User: The target is a lipocalin-like domain-containing protein from Chitinophagaceae, possibly just one domain of it. How does this 66-residue minibinder sit on it?

Target: MKRTASLRYSLIGLTAMTLVFSCTKDKDDLKKPADRILGVWNIVKETEVTYNKTTGAYKDSSSVDIPQGLFTIDFRSNGNVYTRISENGQIALDTFRYELENESLLLIDGDEYIINKFTNDHLITTDYYDDNTSNVKHTLEFKK

Starting design: QDEEEIEELRRLLIMLFRLLFAMRSGGGGSSSDAKKKKKKMRRELFRELRELLKALQELEEEEEEQ

Predicted complex (target, then binder):
């Protein structure tokens, strides 16, 4: 019985792997992560969710849509990211170093941003804060 | 009066964005306490940004209804 069941699992595993390989066609259209991040992204949404630190219960959430063009971030292949704020005819520019560690962690100026979504034109990151009473989940959404 | 308020909100928005980036570029300390203070300040600035953007959207909607 064990040997027969093992052979059935092997055959099922091969079939499943074949189906998975066929379904990975969409991943072949993705750029490599280091190329994918390059270019100008608009920060388009900011979200904060707050939880009670002691109980873990949800407390509050807030979000805002950020108009395109107001807050952009340009990742370049030289390892620098260039931020741009444009308002009332004035432009403020700044430069930070960035590092992309796998497809799961983005470092900007040493601050850690967990990557929740990362396609060629859509990036969602999360970072966390704590205070005396709350745990806070902070999410940024970027689009090209 | 309404134009003055819109311009003041715009200036506050620019100031908040500049403070956000100034805090990020002015890092000398890499200690755990310095990082915690920086994150707390960033959270407070994003909270102010949310309030300012909501107020600006409300003022723009009022102008369109005239």
């Amino acid at each position: 019985m064990k040997r027969t069941a093992s052979l059935r699992y092997s055959l099922i595993g091969l079939t499943a792997m074949t189906l998975v390989f066929s379904c990975t066609k969409d991943k072949d259209d993705l750029k490599k992560p280091a190329d994918r991040i390059l270019g100008v992204w608009n920060i388009v949404k900011e979200t904060e969710v707050t939880y009670n630190k002691t109980t873990g219960a949800y407390k509050d959430s807030s979000s805002v849509d950020i108009p395109q063009g107001l807050f952009t971030i340009d990742f370049r292949s030289n390892g620098n990211v260039y931020t741009r704020i444009s308002e009332n005819g004035q432009i403020a520019l700044d430069t930070f170093r960035y590092e992309l560690e796998n497809e799961s962690l983005l470092l900007i100026d040493g601050d850690e941003y967990i990557i929740n979504k990362f396609t060629n034109d859509h990036l969602i990151t999360t970072d966390y804060y704590d205070d005396n009473t709350s745990n806070v989940k902070h999410t940024l959404e970027f689009k090209k | 009066q309404d134009e003055e308020e819109i311009e003041e909100l715009r200036r506050l928005l620019i100031m908040l964005f500049r403070l956000l980036f100034a805090m990020r570029s002015g890092g000398g300390g890499s200690s755990s306490d310095a990082k915690k203070k920086k994150k707390k300040m960033r959270r407070e600035l994003f909270r102010e940004l949310r309030e300012l953007l909501k107020a600006l959207q409300e003022l723009e909607e009022e102008e369109e209804e005239q």

Model: The binder has two helices joined by a loop, and it has no reliable placement on the target. All structures and binding outcomes here are computed predictions, not assay results.

User: Is binding predicted to improve with R18Q/R50A?

Model: No, it is predicted to worsen. The binder loses an arginine from each helix, which may matter against an acidic target, but neither design has a dependable pose to show it. The starting design stays.

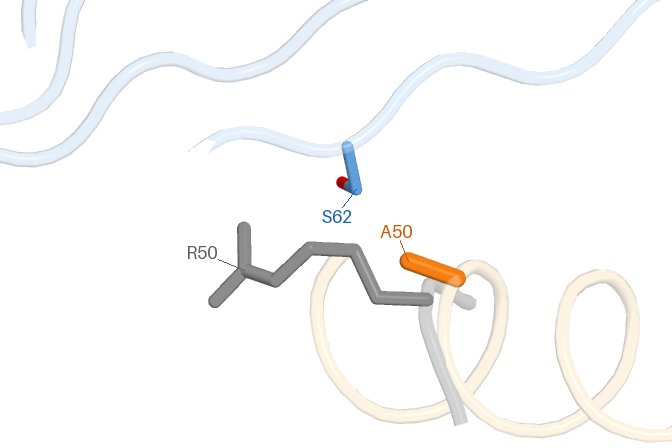
R50A near target S62, with the old binder laid onto the new pose, the old side chain gray, the new one orange and target residues blue. The close-ups each come from a single predicted structure, whose polar contacts are dashed; the text goes by what most predictions agree on, which may be fewer bonds.

User: What does E7N/R24W do to binding?

Model: Nothing notable, as modelled. Helix 1 trades two charges for an amide and an aromatic ring, yet its placement remains uncertain. Neither substitution is kept.

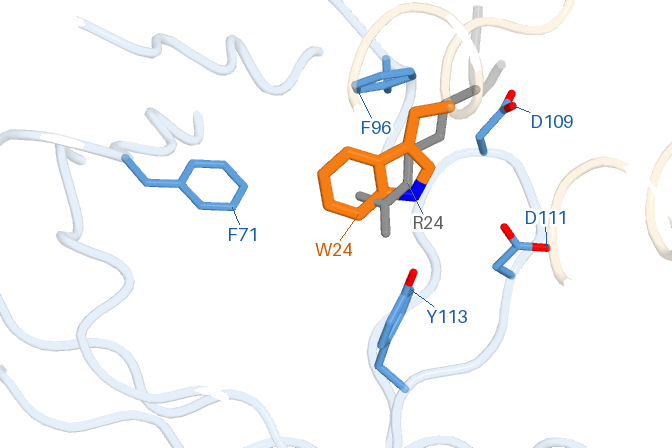
R24W with target F71, F96, D109, D111 and Y113.

User: Does binding go down after F21M/R43K?

Model: Yes, in the prediction. Helix 1 loses a ring and helix 2 keeps its charge, but without a settled pose, contacts cannot explain the drop. Both are discarded.

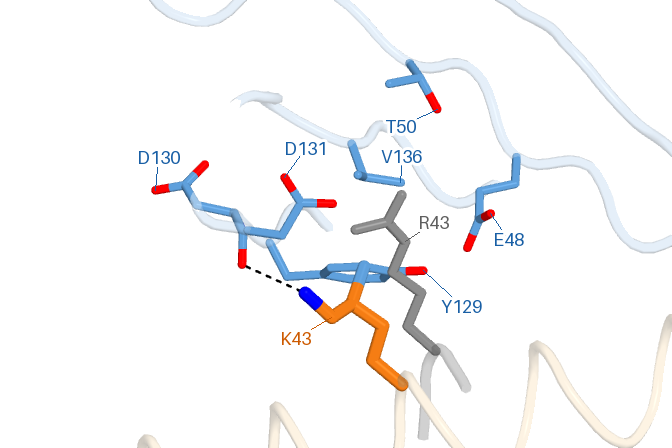
R43K with target E48, Y129, D131 and their neighbors.

User: Does R10L/I14T/L53V bind better?

Model: No, computed binding is about the same. Helix 1 gains one hydrophobic side chain and loses another, while one on helix 2 shrinks. No clear pose emerges, so the starting design remains.

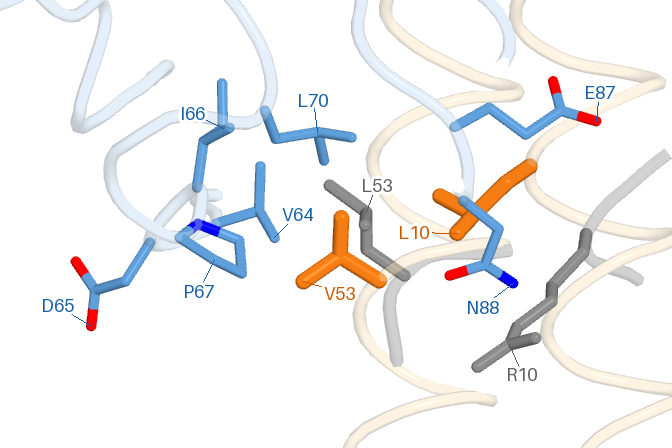
L53V and R10L with target V64 to P67, L70, E87 and N88.

User: What is the effect of E7I/F17L/K39H?

Model: It weakens predicted binding and is dropped. Helix 1 loses an acid and an aromatic ring, and helix 2 a positive charge. The pose is still too uncertain to say why that hurts.

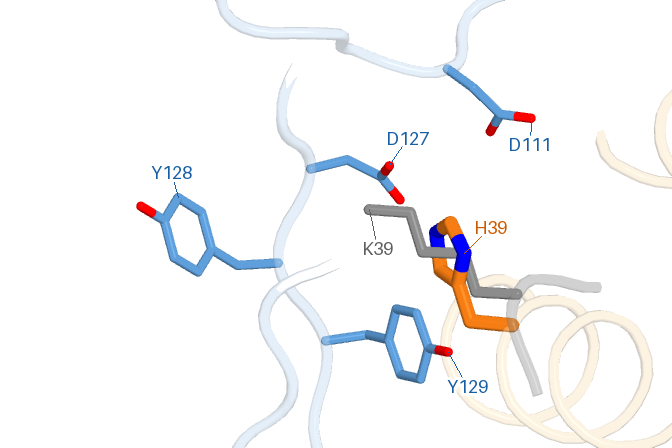
K39H with target D111, D127, Y128 and Y129.

User: Does binding fall with I14F/F46W?

Model: No, it is predicted to rise greatly, and a well-defined pose appears. Binder F14, on helix 1, rests against target I85, E87, Q90, I91 and A92. Binder W46, on helix 2, nestles among target E46, I66, F71, H138 and L140. The larger rings plausibly anchor both helices on partly hydrophobic patches, though their separate contributions are unknown. This becomes the best design so far.

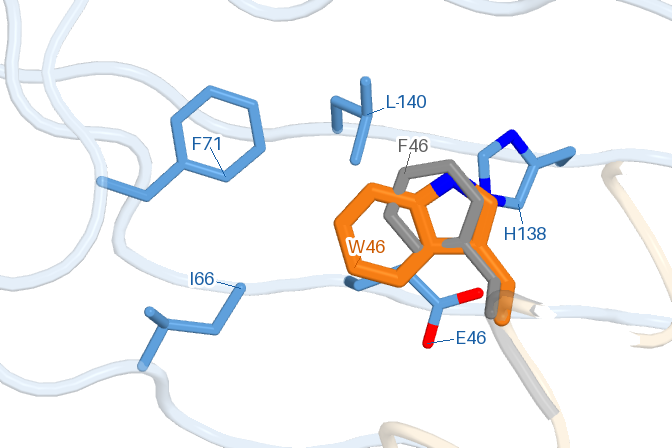
F46W with target E46, I66, F71, H138 and L140.

User: Does L13V/F14Y/R50M improve on that?

Model: No, predicted binding is far worse, and the pose is lost. In the best design so far, binder L13 touches target E87, and binder R50 forms salt bridges with target E46 and E48 and a hydrogen bond to S62. Methionine cannot replace those bonds, valine has less reach, and tyrosine adds a hydroxyl to a packed ring. Any could contribute, and none is kept.

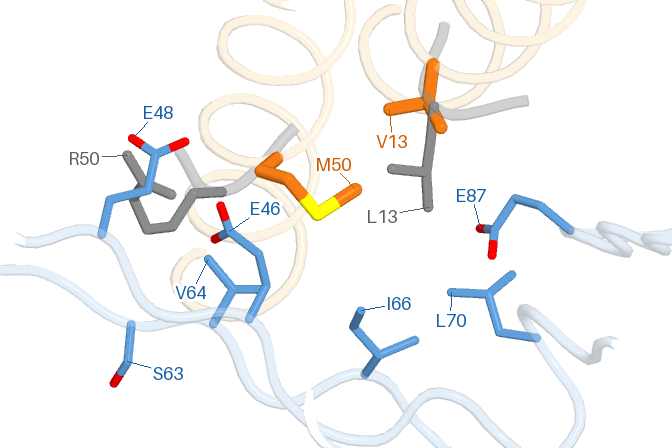
R50M and L13V with target E46, E48, E87 and surrounding residues.

User: What does K39Y/W46H/L53I do?

Model: It sharply weakens modelled binding and is set aside. On helix 2, binder K39 normally hydrogen-bonds to the backbone of target Y128, L53 leans on target V64, and W46 occupies its patch. The variant has no trustworthy placement. Histidine may be too small and polar to replace tryptophan, but it is not tested alone.

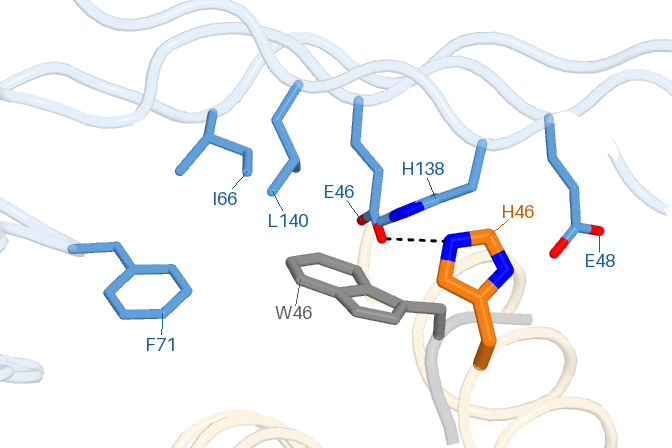
W46H with target E46, E48, I66, F71, H138 and L140.

User: Does binding drop after W46F/R47H/R50V?

Model: Yes, steeply in the prediction, and the pose becomes uncertain. Helix 2 gives up its tryptophan and two arginines that pair with target acids, R47 with E48 and R50 with E46 and E48. Keeping binder F14 is not enough here, and the variant is discarded.

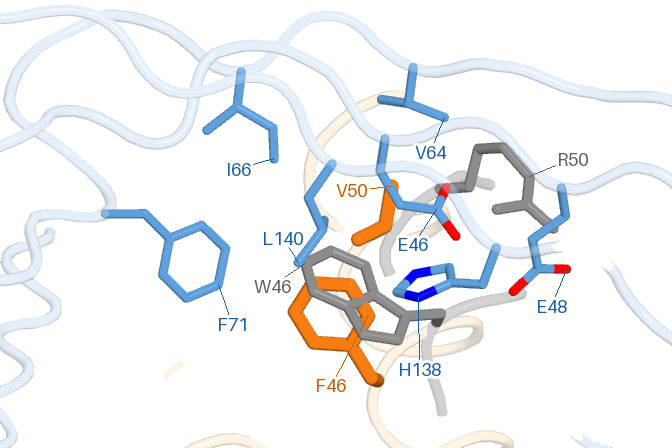
W46F and R50V with target E46, E48, F71 and nearby residues.

User: Is binding better with R11D/K38R?

Model: Yes, it is predicted to be better. On helix 1, R11 only grazes target Q90, whereas D11 hydrogen-bonds to target N88 and Q90, whose amides suit a short acceptor. On helix 2, R38 preserves the lysine's salt bridge with target D111. Binder S25 also gains a hydrogen bond to target D109. The new bonds may explain the gain, and both substitutions carry forward.

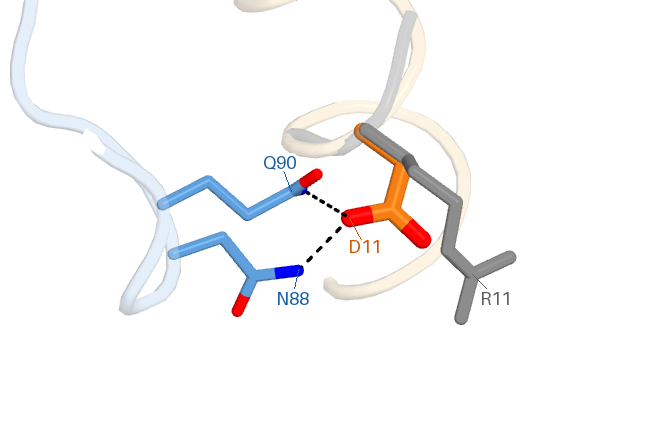
R11D with target N88 and Q90.

User: What happens with E7S/F21L/K54H?

Model: Computed binding strengthens, and all three are kept. On helix 1, S7 retains the hydrogen bond to target N88 and adds one through the backbone. Binder L21 covers target F71, I85 and F96 as phenylalanine does, but misses T83. On helix 2, H54 still meets target V64 and the S63 backbone, while the bond to target S62 passes to binder R50. Binder R47 loses its salt bridge with target E48. These mixed changes single out no cause.

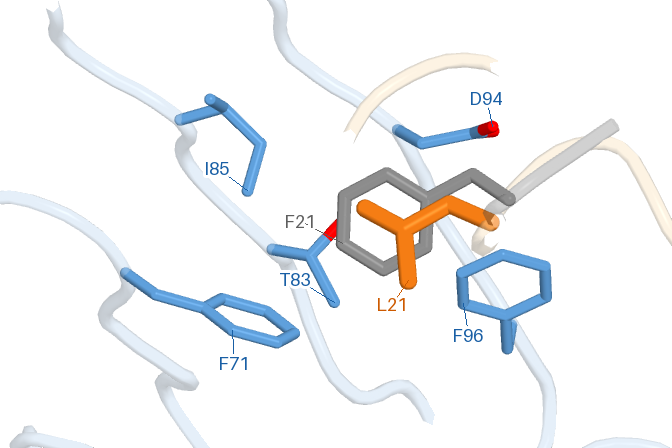
F21L with target F71, T83, I85, D94 and F96.

User: Does E8D/G28M/E51S reduce binding?

Model: No, predicted binding stays level. These binder positions, in helix 1, the loop and helix 2 respectively, make no lasting target contact before or after. The best design so far is unchanged.

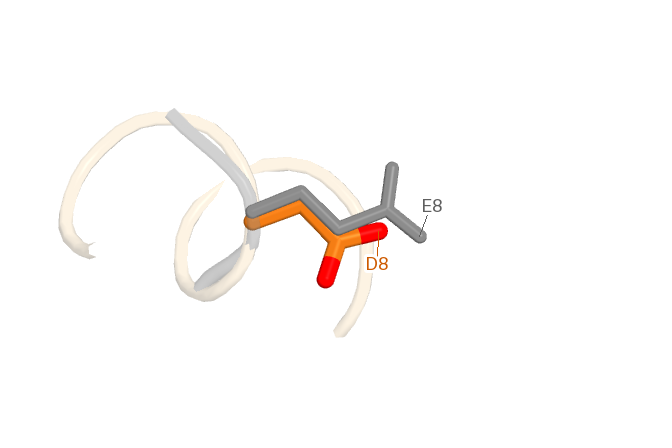
E8D, with no target residue close enough to draw.

User: Does F17V/R24D bind better?

Model: No, it is expected to bind far worse and is dropped. On helix 1, V17 keeps contact with target F71 and I85 but loses L70. Binder R24's salt bridge with target D109 disappears, and D24 touches target F96 while lying close to the negative D111. Thinner packing and charge repulsion are both plausible causes.

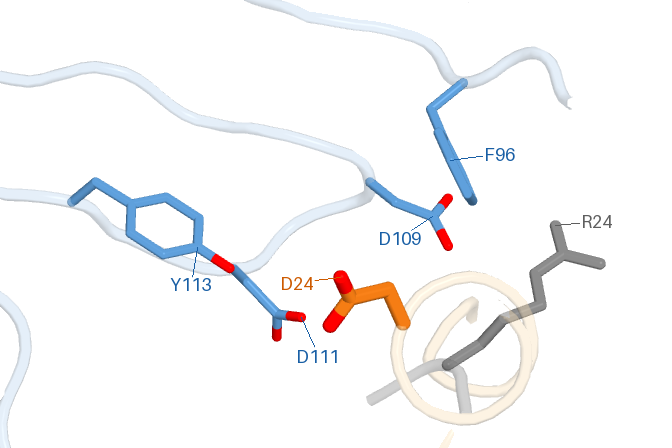
R24D with target F96, D109, D111 and Y113.

User: What does D2L/R10K/R24I do?

Model: It strengthens predicted binding, giving a new best design so far. All three lie on helix 1. Binder position 2 stays clear of the target, and K10 keeps the arginine's salt bridge with target E87. Binder I24 trades the bridge to target D109 for hydrophobic contact with F96, while binder K39 gains a bridge to target D127. The D109 bridge thus seems dispensable, so its loss alone probably does not explain the F17V/R24D result.

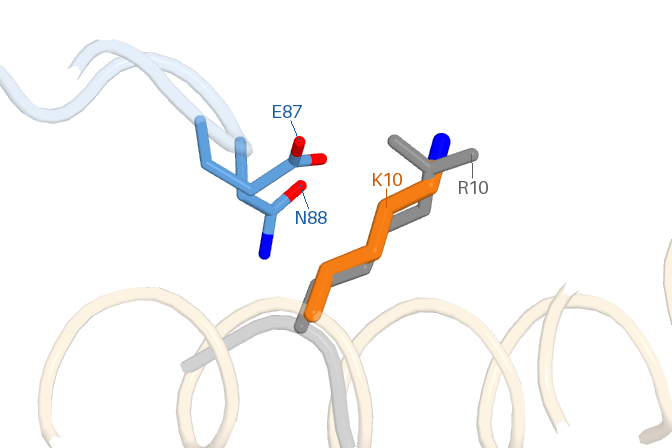
R10K with target E87 and N88.

User: Is binding lower after K35R/R43I?

Model: No, it holds level in the model, and neither is adopted. On helix 2, I43 loses the arginine's salt bridges with target E48 and D131, lying against Y129 and H138 instead. However, binder R35 bridges to target D111, which lysine only brushes, and binder R47 pairs with target E48 again. The gains may offset the losses.

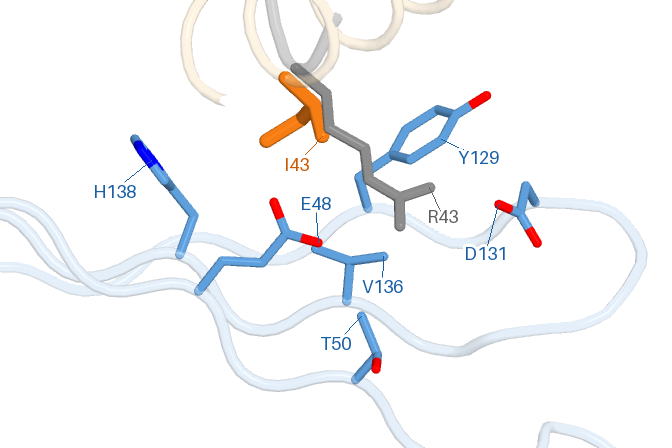
R43I with target E48, T50, Y129, D131, V136 and H138.

User: Does S30G/E44A/E65A improve binding?

Model: No, the prediction is about the same, so it is not kept. Binder position 30 in the loop and positions 44 and 65 on helix 2 have no persistent target contact in either design.

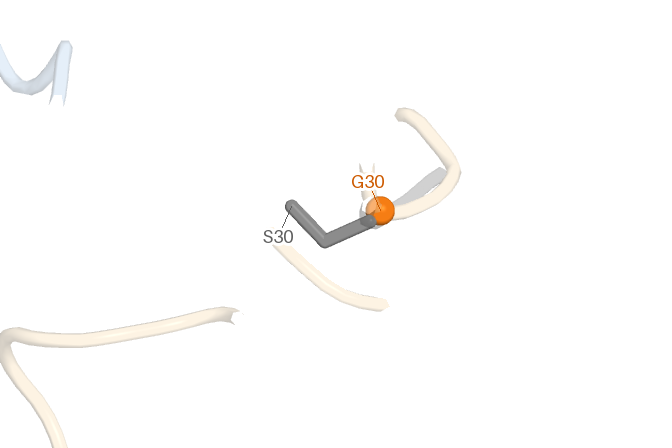
S30G, with no target residue close enough to draw.

User: What is the effect of L21A/K35R/R50Y?

Model: Predicted binding weakens greatly, and it is discarded. On helix 2, Y50 still touches target S63 and V64 but loses the salt bridges with E46 and E48 and the hydrogen bond to S62. On helix 1, the smaller A21 loses target T83, which leucine reaches in the best design so far. Binder W46 also slips off target F71. R35 again bridges to target D111, and since it also appears in a neutral variant, the other two substitutions are likelier causes.

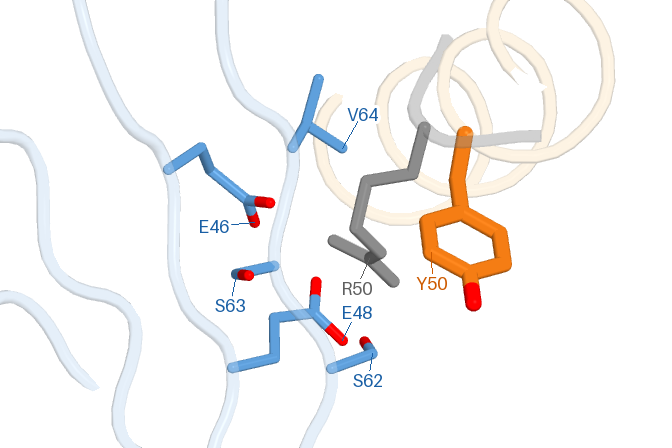
R50Y with target E46, E48, S62, S63 and V64.

User: Does binding decline with E5Q/S30G?

Model: No, computed binding stays level. Neither binder position, on helix 1 or in the loop, engages the target steadily before or after, and neither substitution is kept.

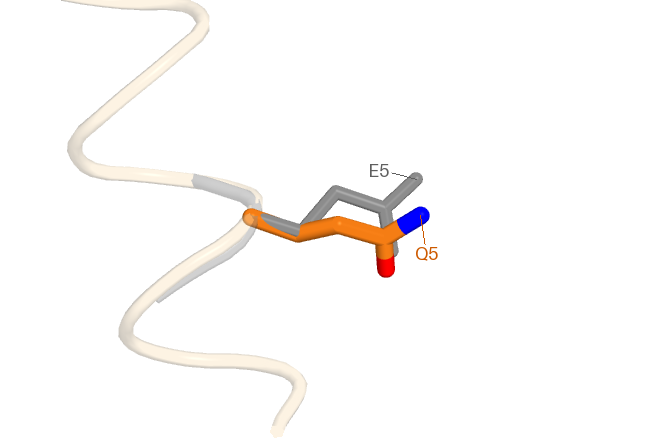
E5Q, with no target residue close enough to draw.

User: Which design is best overall?

Model: The one carrying D2L/E7S/R10K/R11D/I14F/F21L/R24I/K38R/F46W/K54H. It has a confidently modelled interface and is predicted to bind far better than the start.

Final design: QLEEEISELKDLLFMLFRLLLAMISGGGGSSSDAKKKRKKMRRELWRELRELLHALQELEEEEEEQ

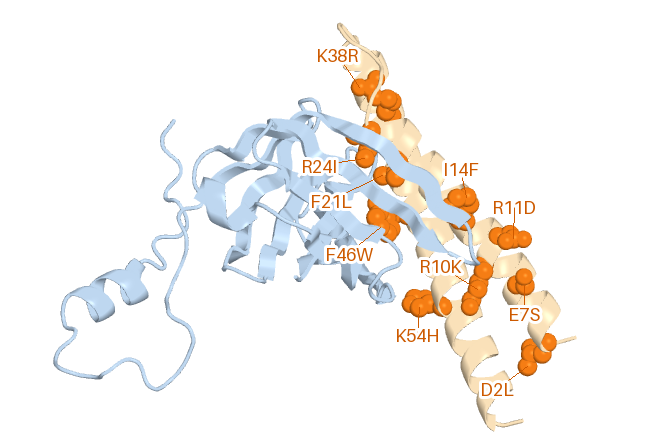
The final complex, with the target pale blue, the binder pale orange and side chains that differ from the start as orange spheres.

User: What does this target want from a binder?

Model: The predictions favor two aromatic anchors against the target's strands: binder F14 by target I85 and A92, and binder W46 among target I66, F71, H138 and L140. Hydrophobic binder F17, L21 and I24 extend the packing across target L70, F71, I85 and F96.

Around that core, they favor positive side chains facing target acids. Binder R50 pairs with E46 and E48, and every variant replacing it is predicted to bind worse, though always with other substitutions present. Binder K10 meets target E87, K39 meets D127, and R42 meets D111, while binder R43, by target E48 and D131, seems more replaceable. Short polar residues at binder positions 7 and 11 suit target N88 and Q90.

Judging from combined substitutions, the predictions disfavor shrinking binder W46 or F17, cutting position 21 to alanine, removing the charge at 50, or placing an acid at 24 near target D111. Variants that change only positions away from the interface make little predicted difference.